Student: Which surface of the target does this minibinder cover?

Tutor: The target is a putative toxin from a Butyrivibrio crossotus toxin-antitoxin system. The binder's first and third helices lie across strands and loops rich in aromatic side chains, and reach a nearby helical stretch. All structures and binding effects here are computed, and none is measured.

Student: Here are the sequences.

Target: MTPEEIIDLAKDFRQCYNTNDAIEVANSIGINVIMRKQNTDDFKAHIVKFDKYTPFICVNENFSPVSRNVLCAHELGHAILHEDTVYNQFDTSTDMIKQKQEYEANLFAVAFLCDEDEFNMPFSQMNNYVLKRILDENIYV

Starting binder: PHLSEEEVTKVFYKEFGENADELEKMTVDEARAFLLSILEQIAAEYGASQGLVEDLLEESIDIWKIMFQ

Backbone model:
């Protein structure tokens, strides 16, 4: 998918479900969201996918509600964009593929959570460093 | 070889997925014992902390309950 297609898809999910609550959207499309209590230095979030089963997004409950939404939106990007590779990524991915997938998940998350007019740059022109800064500013306990 | 926590987690859930048919037939006590045995083998081979083992066991039992109960 192109960056523009990812942005449009993220905006479509936000509009279709009339929310930027990623946990609400995940549940609405059949993705299980599990909260896990752990040290915030050790764990943020991940996605778990199995053949024949719907995905699970696991989020650290010890982050703030705003931060849990940001973390879930990133994992939701993986769930929608990156079919059936996440739990096998260790065996089948390269560093370049992992970097591209992280860029795409971050782009999805920013486009889902934010309004484009909040920024001096269109989403399609943001590199992964800019996208990560936007997301990371909202990740706190 | 030593693996990161992310890599250990992926190895574990690969094993979970490969055993899904057997896990479905287990009681919760059987599933807990089985998953713990896998986690301890992975920890011994790849160097995972006891904290990670405990966290993944708890998470995987929650997943098991949603999938099969």
């Amino acid at each position: 998918m192109t960056p523009e297609e990812i942005i449009d898809l993220a905006k479509d999910f936000r509009q279709c479900y009339n929310t930027n609550d990623a946990i609400e959207v995940a549940n609405s499309i059949g993705i299980n969201v599990i909260m896990r209590k752990q040290n915030t230095d050790d764990f943020k979030a991940h996605i778990v996918k199995f053949d024949k089963y719907t995905p699970f997004i696991c989020v650290n409950e010890n982050f703030s509600p705003v931060s849990r939404n940001v973390l879930c939106a990133h994992e939701l990007g993986h769930a929608i964009l990156h079919e059936d590779t996440v739990y096998n990524q260790f065996d089948t991915s390269t560093d370049m593929i992992k970097q591209k997938q992280e860029y795409e998940a971050n782009l999805f998350a920013v486009a889902f959570l934010c309004d484009e007019d909040e920024f001096n740059m269109p989403f399609s022109q943001m590199n992964n460093y800019v996208l990560k800064r936007i997301l990371d500013e909202n990740i706190y306990v | 070889p030593h693996l990161s926590e992310e890599e250990v987690t992926k190895v574990f859930y690969k094993e979970f997925g490969e055993n899904a048919d057997e896990l479905e037939k287990m009681t919760v006590d059987e599933a807990r014992a089985f998953l713990l045995s896998i986690l301890e083998q992975i920890a011994a081979e790849y160097g995972a902390s006891q904290g990670l083992v405990e966290d993944l066991l708890e998470e995987s039992i929650d997943i098991w309950k949603i999938m099969f109960q």

The first trial mutates the binder with Leu3Tyr and Phe68Asp, near its two ends. What happens?

Tutor: Predicted binding is greatly reduced. Tyr3 rests on target Phe90 as leucine did, but Asp68 gives up phenylalanine's contact with target Tyr53. A carboxylate is probably a poor partner for that ring, though either mutation could be responsible.

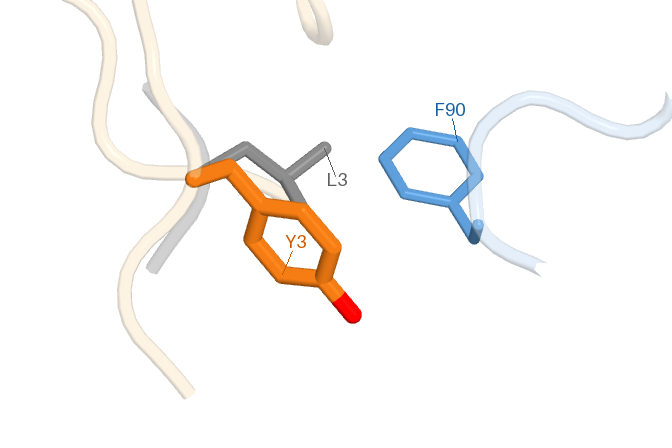
Leu3Tyr beside target Phe90, with the old side chain gray, the new one orange and target residues blue. The close-ups each come from a single predicted structure, whose polar contacts are dashed; the text goes by what most predictions agree on, which may be fewer bonds.

Student: What about Phe16Tyr in the first helix, with Asp55Glu and Ile66Leu in the third?

Tutor: They are predicted to weaken binding. Tyr16 stays against target Phe50, and Leu66 adds target Asn32 to its neighbors Ile34 and Phe56. The longer Glu55, however, loses a hydrogen bond to target Gln38, which may contribute.

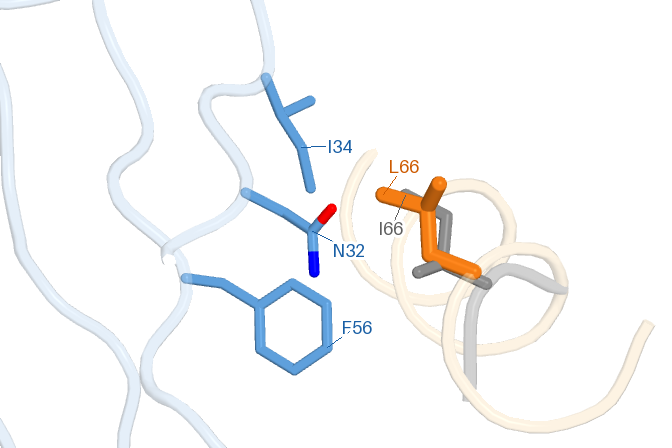
Ile66Leu with target Asn32, Ile34 and Phe56.

Student: And Glu6Gln with Gly17Leu, both in the first helix?

Tutor: The pair is predicted to diminish binding sharply. Position 6 has no lasting target contact either way. Leu17 reaches target Phe50 and Tyr87, while binder Ile63 loses Phe50. Bulk in place of glycine may push the helices out of position.

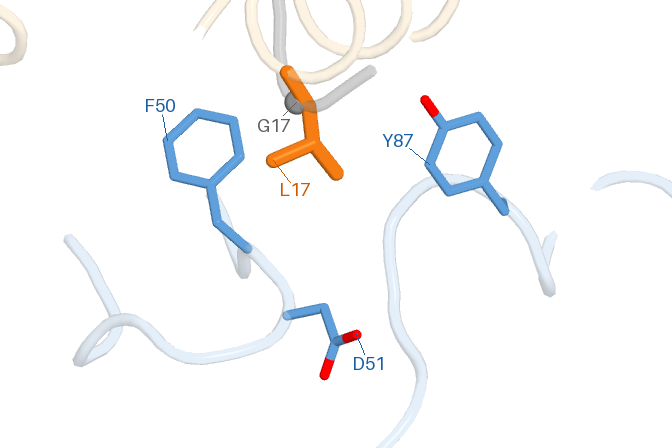
Gly17Leu with target Phe50, Asp51 and Tyr87.

Student: How do Phe16Leu and Leu56Tyr fare?

Tutor: This variant is far less likely to bind, by the model, and has no reliable docked arrangement. Binder Phe16 lay against target Phe50, while Leu56 had no consistent contact. Losing one ring or accommodating the other could be the trouble.

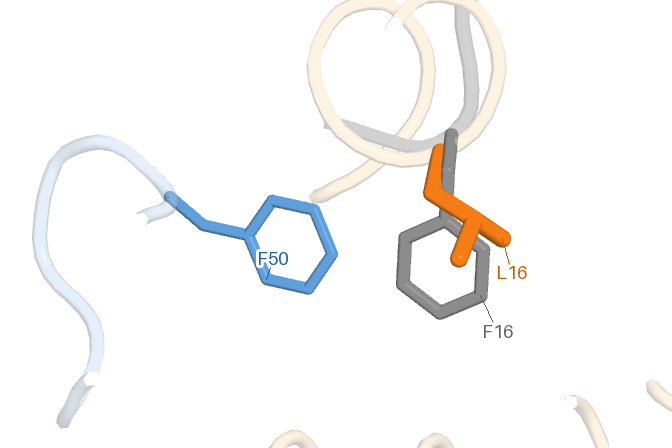
Phe16Leu beside target Phe50.

Student: What do Glu5Lys, Asp55Ser and Asp62Met do?

Tutor: Predicted binding is essentially unchanged. Lys5 forms a salt bridge with target Asp42, Ser55 hydrogen-bonds to target Arg36 and Gln38, and Met62 settles on target Ile34. These plausible contacts bring no net gain, so the starting design remains the parent sequence.

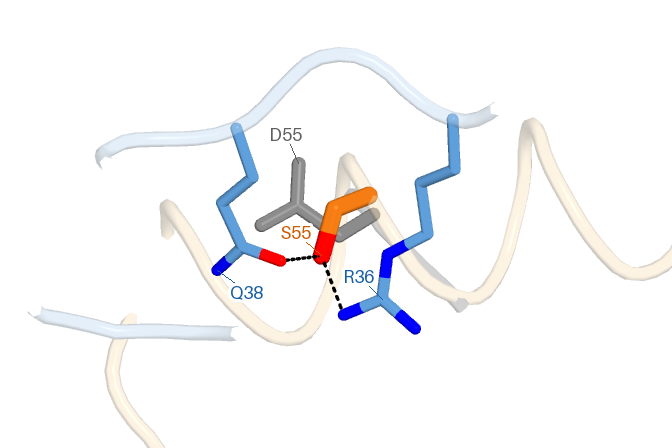
Asp55Ser with target Arg36 and Gln38.

Student: What of Glu59Arg and Ile66Thr, in the third helix?

Tutor: They are predicted to be very harmful, leaving no trustworthy complex. Glu59 hydrogen-bonded to target His46 and lay against Arg36 and Cys58, so arginine may bring repulsion and crowding. Threonine also offers target Ile34 and Phe56 less hydrophobic surface.

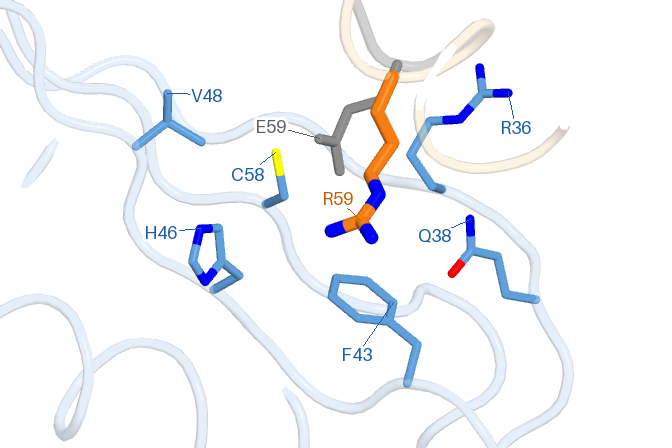
Glu59Arg among target Arg36, Gln38, His46 and Cys58.

Student: Suppose we combine Glu6Gln, Lys14Arg and Phe16Leu?

Tutor: That is predicted to weaken binding. Gln6 stays uninvolved and Leu16 still meets target Phe50, but Arg14 loses the contact lysine made with target Tyr87. Keeping a charge does not guarantee keeping the packing.

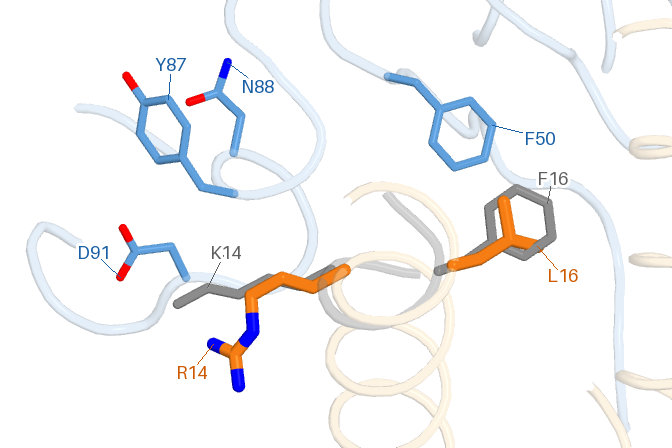
Lys14Arg and Phe16Leu with target Phe50 and Tyr87.

Student: And Phe16Leu with Ile66Met?

Tutor: Predicted binding is much reduced. Leu16 keeps target Phe50, and Met66 touches target Asn32 as well as Ile34 and Phe56. The contacts don't explain the drop, though the original shapes may fit more snugly.

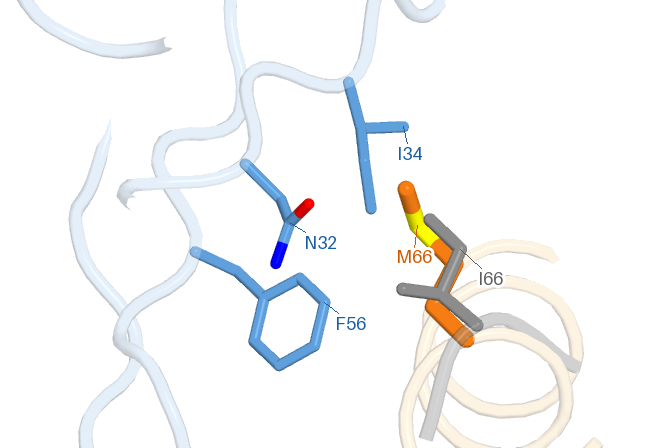
Ile66Met with target Asn32, Ile34 and Phe56.

Student: What comes of Tyr13Phe and Phe16Gln?

Tutor: They are predicted to diminish binding greatly. Phe13 keeps target Val48 but loses Phe50, and polar Gln16 now lies against that ring. Binder Ala20 gains target Tyr53, yet poorer aromatic cover for Phe50 may matter more.

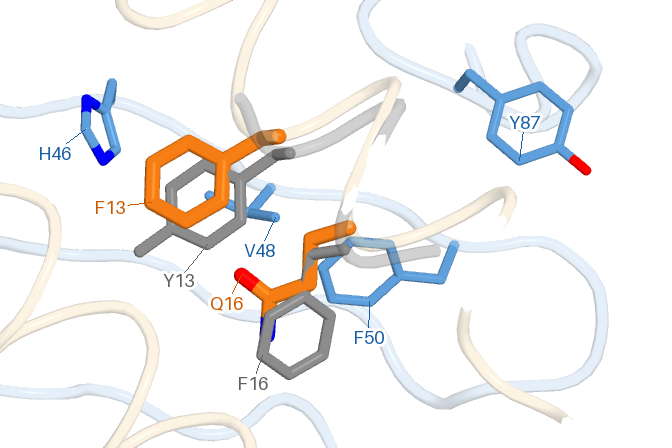
Tyr13Phe and Phe16Gln with target Val48 and Phe50.

Student: How about Glu5Leu, Ala20Leu and Leu52Val?

Tutor: Together they are predicted to strengthen binding. Leu5 lies against target Asp42, removing a negative charge near it, and Leu20 rests on target Tyr53, which alanine only grazed. Val52 makes no lasting contact, and binder Phe68 loses Tyr53. The new packing is a likely reason, though no single mutation can be credited. This becomes the parent sequence.

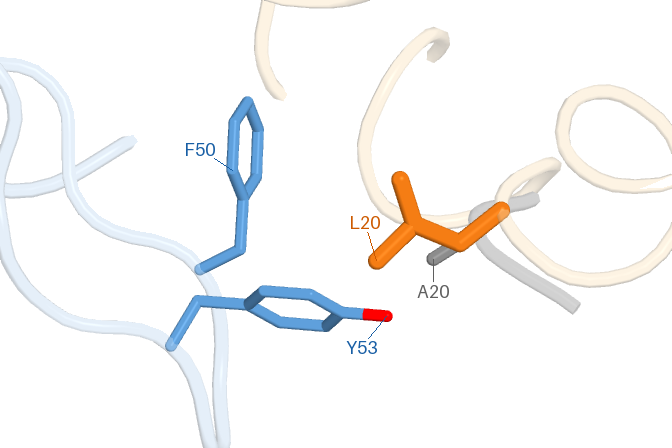
Ala20Leu with target Phe50 and Tyr53.

Student: What follows from Thr9Val and Tyr13Phe, in the first helix?

Tutor: Predicted binding is improved, and both are carried forward. Val9 only brushes target Phe43 and His46, and Phe13 again keeps Val48 but loses Phe50. Meanwhile binder Leu5 gains target Phe43, and Val52 gains Asp42, so the helices may sit better against that loop. Evidently Phe13 can be tolerated, which casts suspicion on Gln16 earlier.

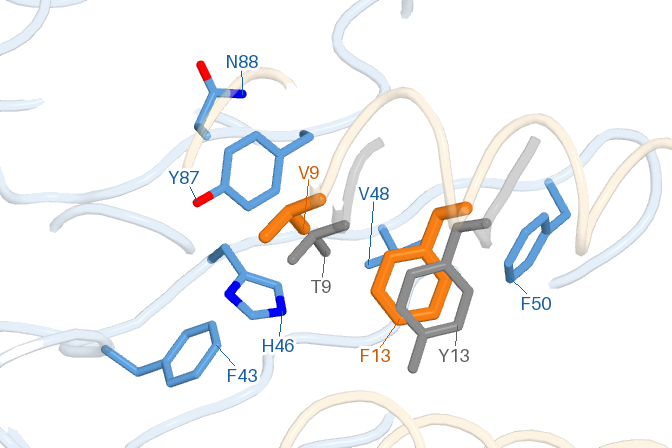
Tyr13Phe and Thr9Val with target Phe43, His46, Val48 and Phe50.

Student: And Leu5Glu with Glu7Gln?

Tutor: These are predicted to be harmful. Position 7 has no stable target contact before or after. Glu5 loses leucine's packing on target Asp42 and Phe43 and returns an acid near Asp42, suggesting that leucine suits this spot.

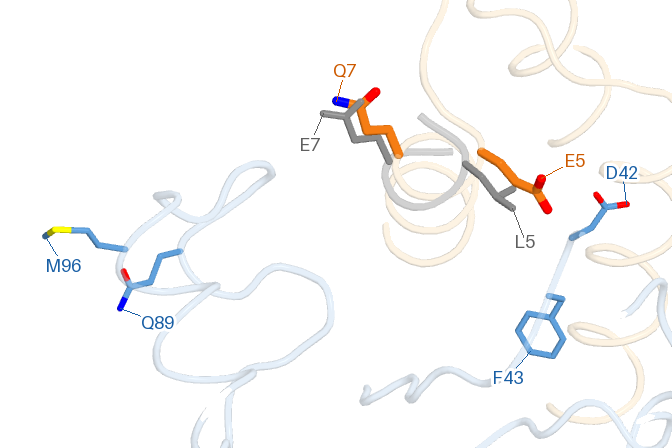
Leu5Glu and Glu7Gln with target Asp42, Phe43 and Gln89.

Student: What happens with Phe13Tyr and Glu59Ser?

Tutor: They are predicted to boost binding, giving a new parent sequence. Tyr13 spans target Val48 and Phe50 again. Ser59 keeps a hydrogen bond to target Gln38 while giving up His46 and Cys58. Binder Ile63 gains Val48, Lys10 gains Phe90, and the backbone of Gly17 hydrogen-bonds to Tyr87. Perhaps the small serine lets the binder settle closer, but the two effects aren't separated.

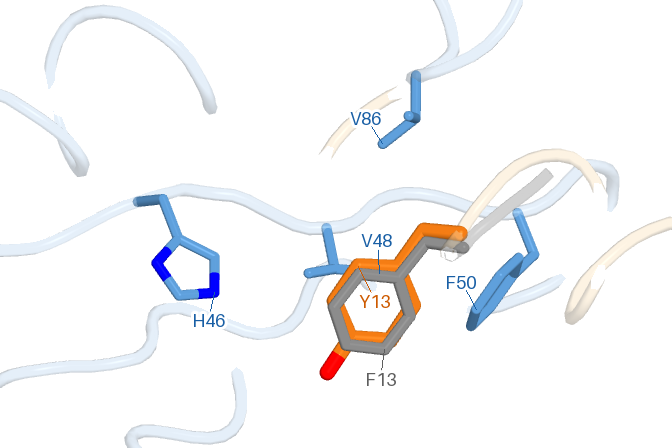
Phe13Tyr with target His46, Val48 and Phe50.

Student: What about Glu18Asp and Ile66Lys?

Tutor: The variant is less likely to bind, by the model. Backbone hydrogen bonds from binder positions 17 and 18 to target Tyr87 disappear. Lys66 keeps target Phe56 but loses Asn32 and Ile34, perhaps because a flexible, charged chain fills that patch poorly.

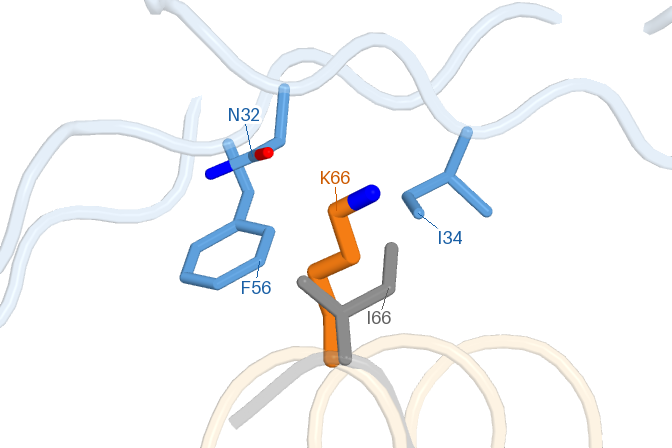
Ile66Lys with target Asn32, Ile34 and Phe56.

Student: And Lys14Phe with Ile63Tyr?

Tutor: Predicted binding is severely reduced, with no dependable placement of the binder. Lys14 lay on target Tyr87, and Ile63 nestled among target Ile34, Val48 and Phe56, where tyrosine may be too large.

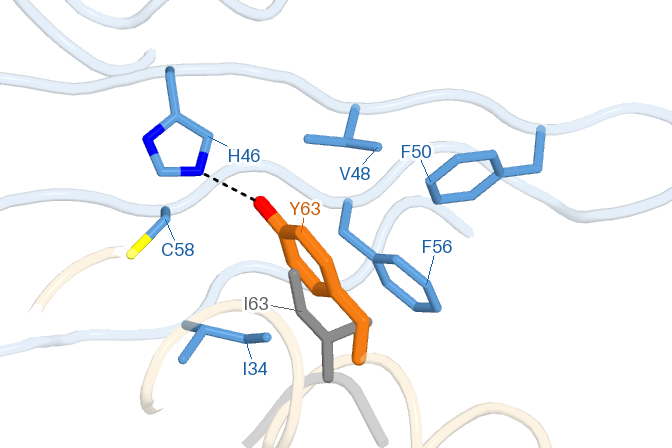
Ile63Tyr among target Ile34, Val48, Phe50 and Phe56.

Student: How do Phe16Asp, Leu56Val and Ile66Pro turn out?

Tutor: They are predicted to weaken binding drastically, and no convincing complex emerges. The original residues covered target Phe50, Phe43 and the Ile34 patch, respectively. Aspartate brings charge to a ring, valine shortens the reach, and proline tends to disrupt helices, so any could contribute.

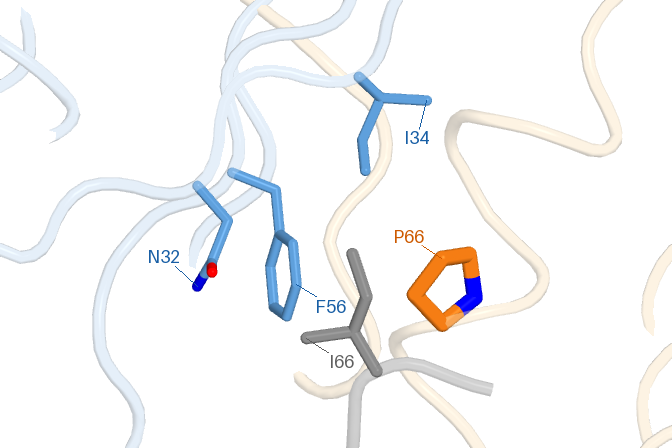
Ile66Pro, with the variant laid onto the parent sequence's pose, beside target Asn32, Ile34 and Phe56.

Student: What do Val52Phe, Ile63Asp and Phe68Ile do in the third helix?

Tutor: They are predicted to be highly harmful. Asp63 gains a salt bridge to target Arg36 and a hydrogen bond to His46, but abandons Ile34 and Val48. Phe52 loses target Phe43, and Ile68 has no lasting contact. The polar gains apparently cannot repay the lost hydrophobic packing.

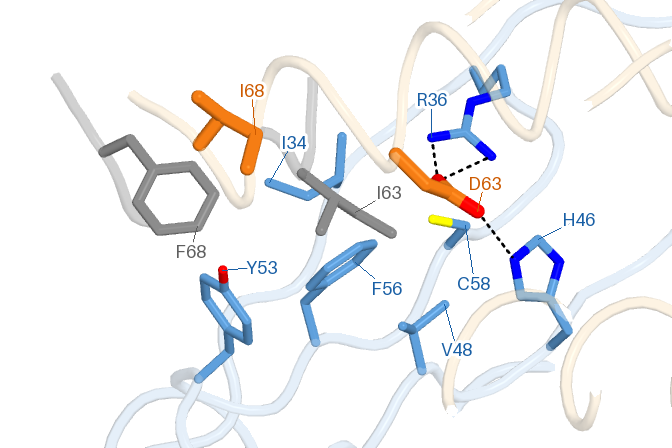
Ile63Asp and Phe68Ile with target Ile34, Arg36, His46, Val48 and Tyr53.

Student: Which design is best overall?

Tutor: The one carrying Glu5Leu, Thr9Val, Ala20Leu, Leu52Val and Glu59Ser, with Tyr13 restored. Its predicted binding is greatly improved over the start, and its interface is modelled with confidence.

Final binder: PHLSLEEVVKVFYKEFGENLDELEKMTVDEARAFLLSILEQIAAEYGASQGVVEDLLESSIDIWKIMFQ

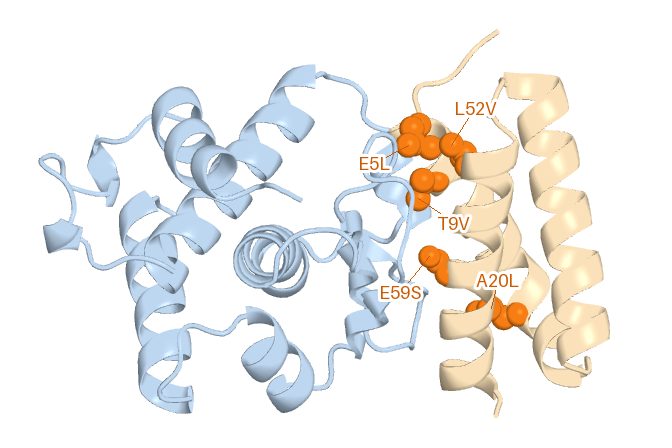
The whole final complex, with the target pale blue, the binder pale orange and side chains that differ from the start as orange spheres.

Student: So what does this target want from a binder?

Tutor: The predictions favor hydrophobic cover for its exposed rings. Binder Tyr13, Phe16, Leu20 and Met67 surround target Phe50, with the latter two also on Tyr53. Isoleucines at 63 and 66 fit against target Ile34 and Phe56, while aliphatic Leu5, Val52 and Leu56 cover Phe43. Small, polar Ser59 suits target Gln38, and Lys14 with the backbone at Gly17 and Glu18 holds Tyr87.

Because mutations came in groups, the warnings are inferences. The predictions disfavor replacing Phe16 or Ile66, even conservatively, adding bulk at 17 or 63, placing arginine at 59 or an acid at 5, and trading hydrophobic packing for salt bridges.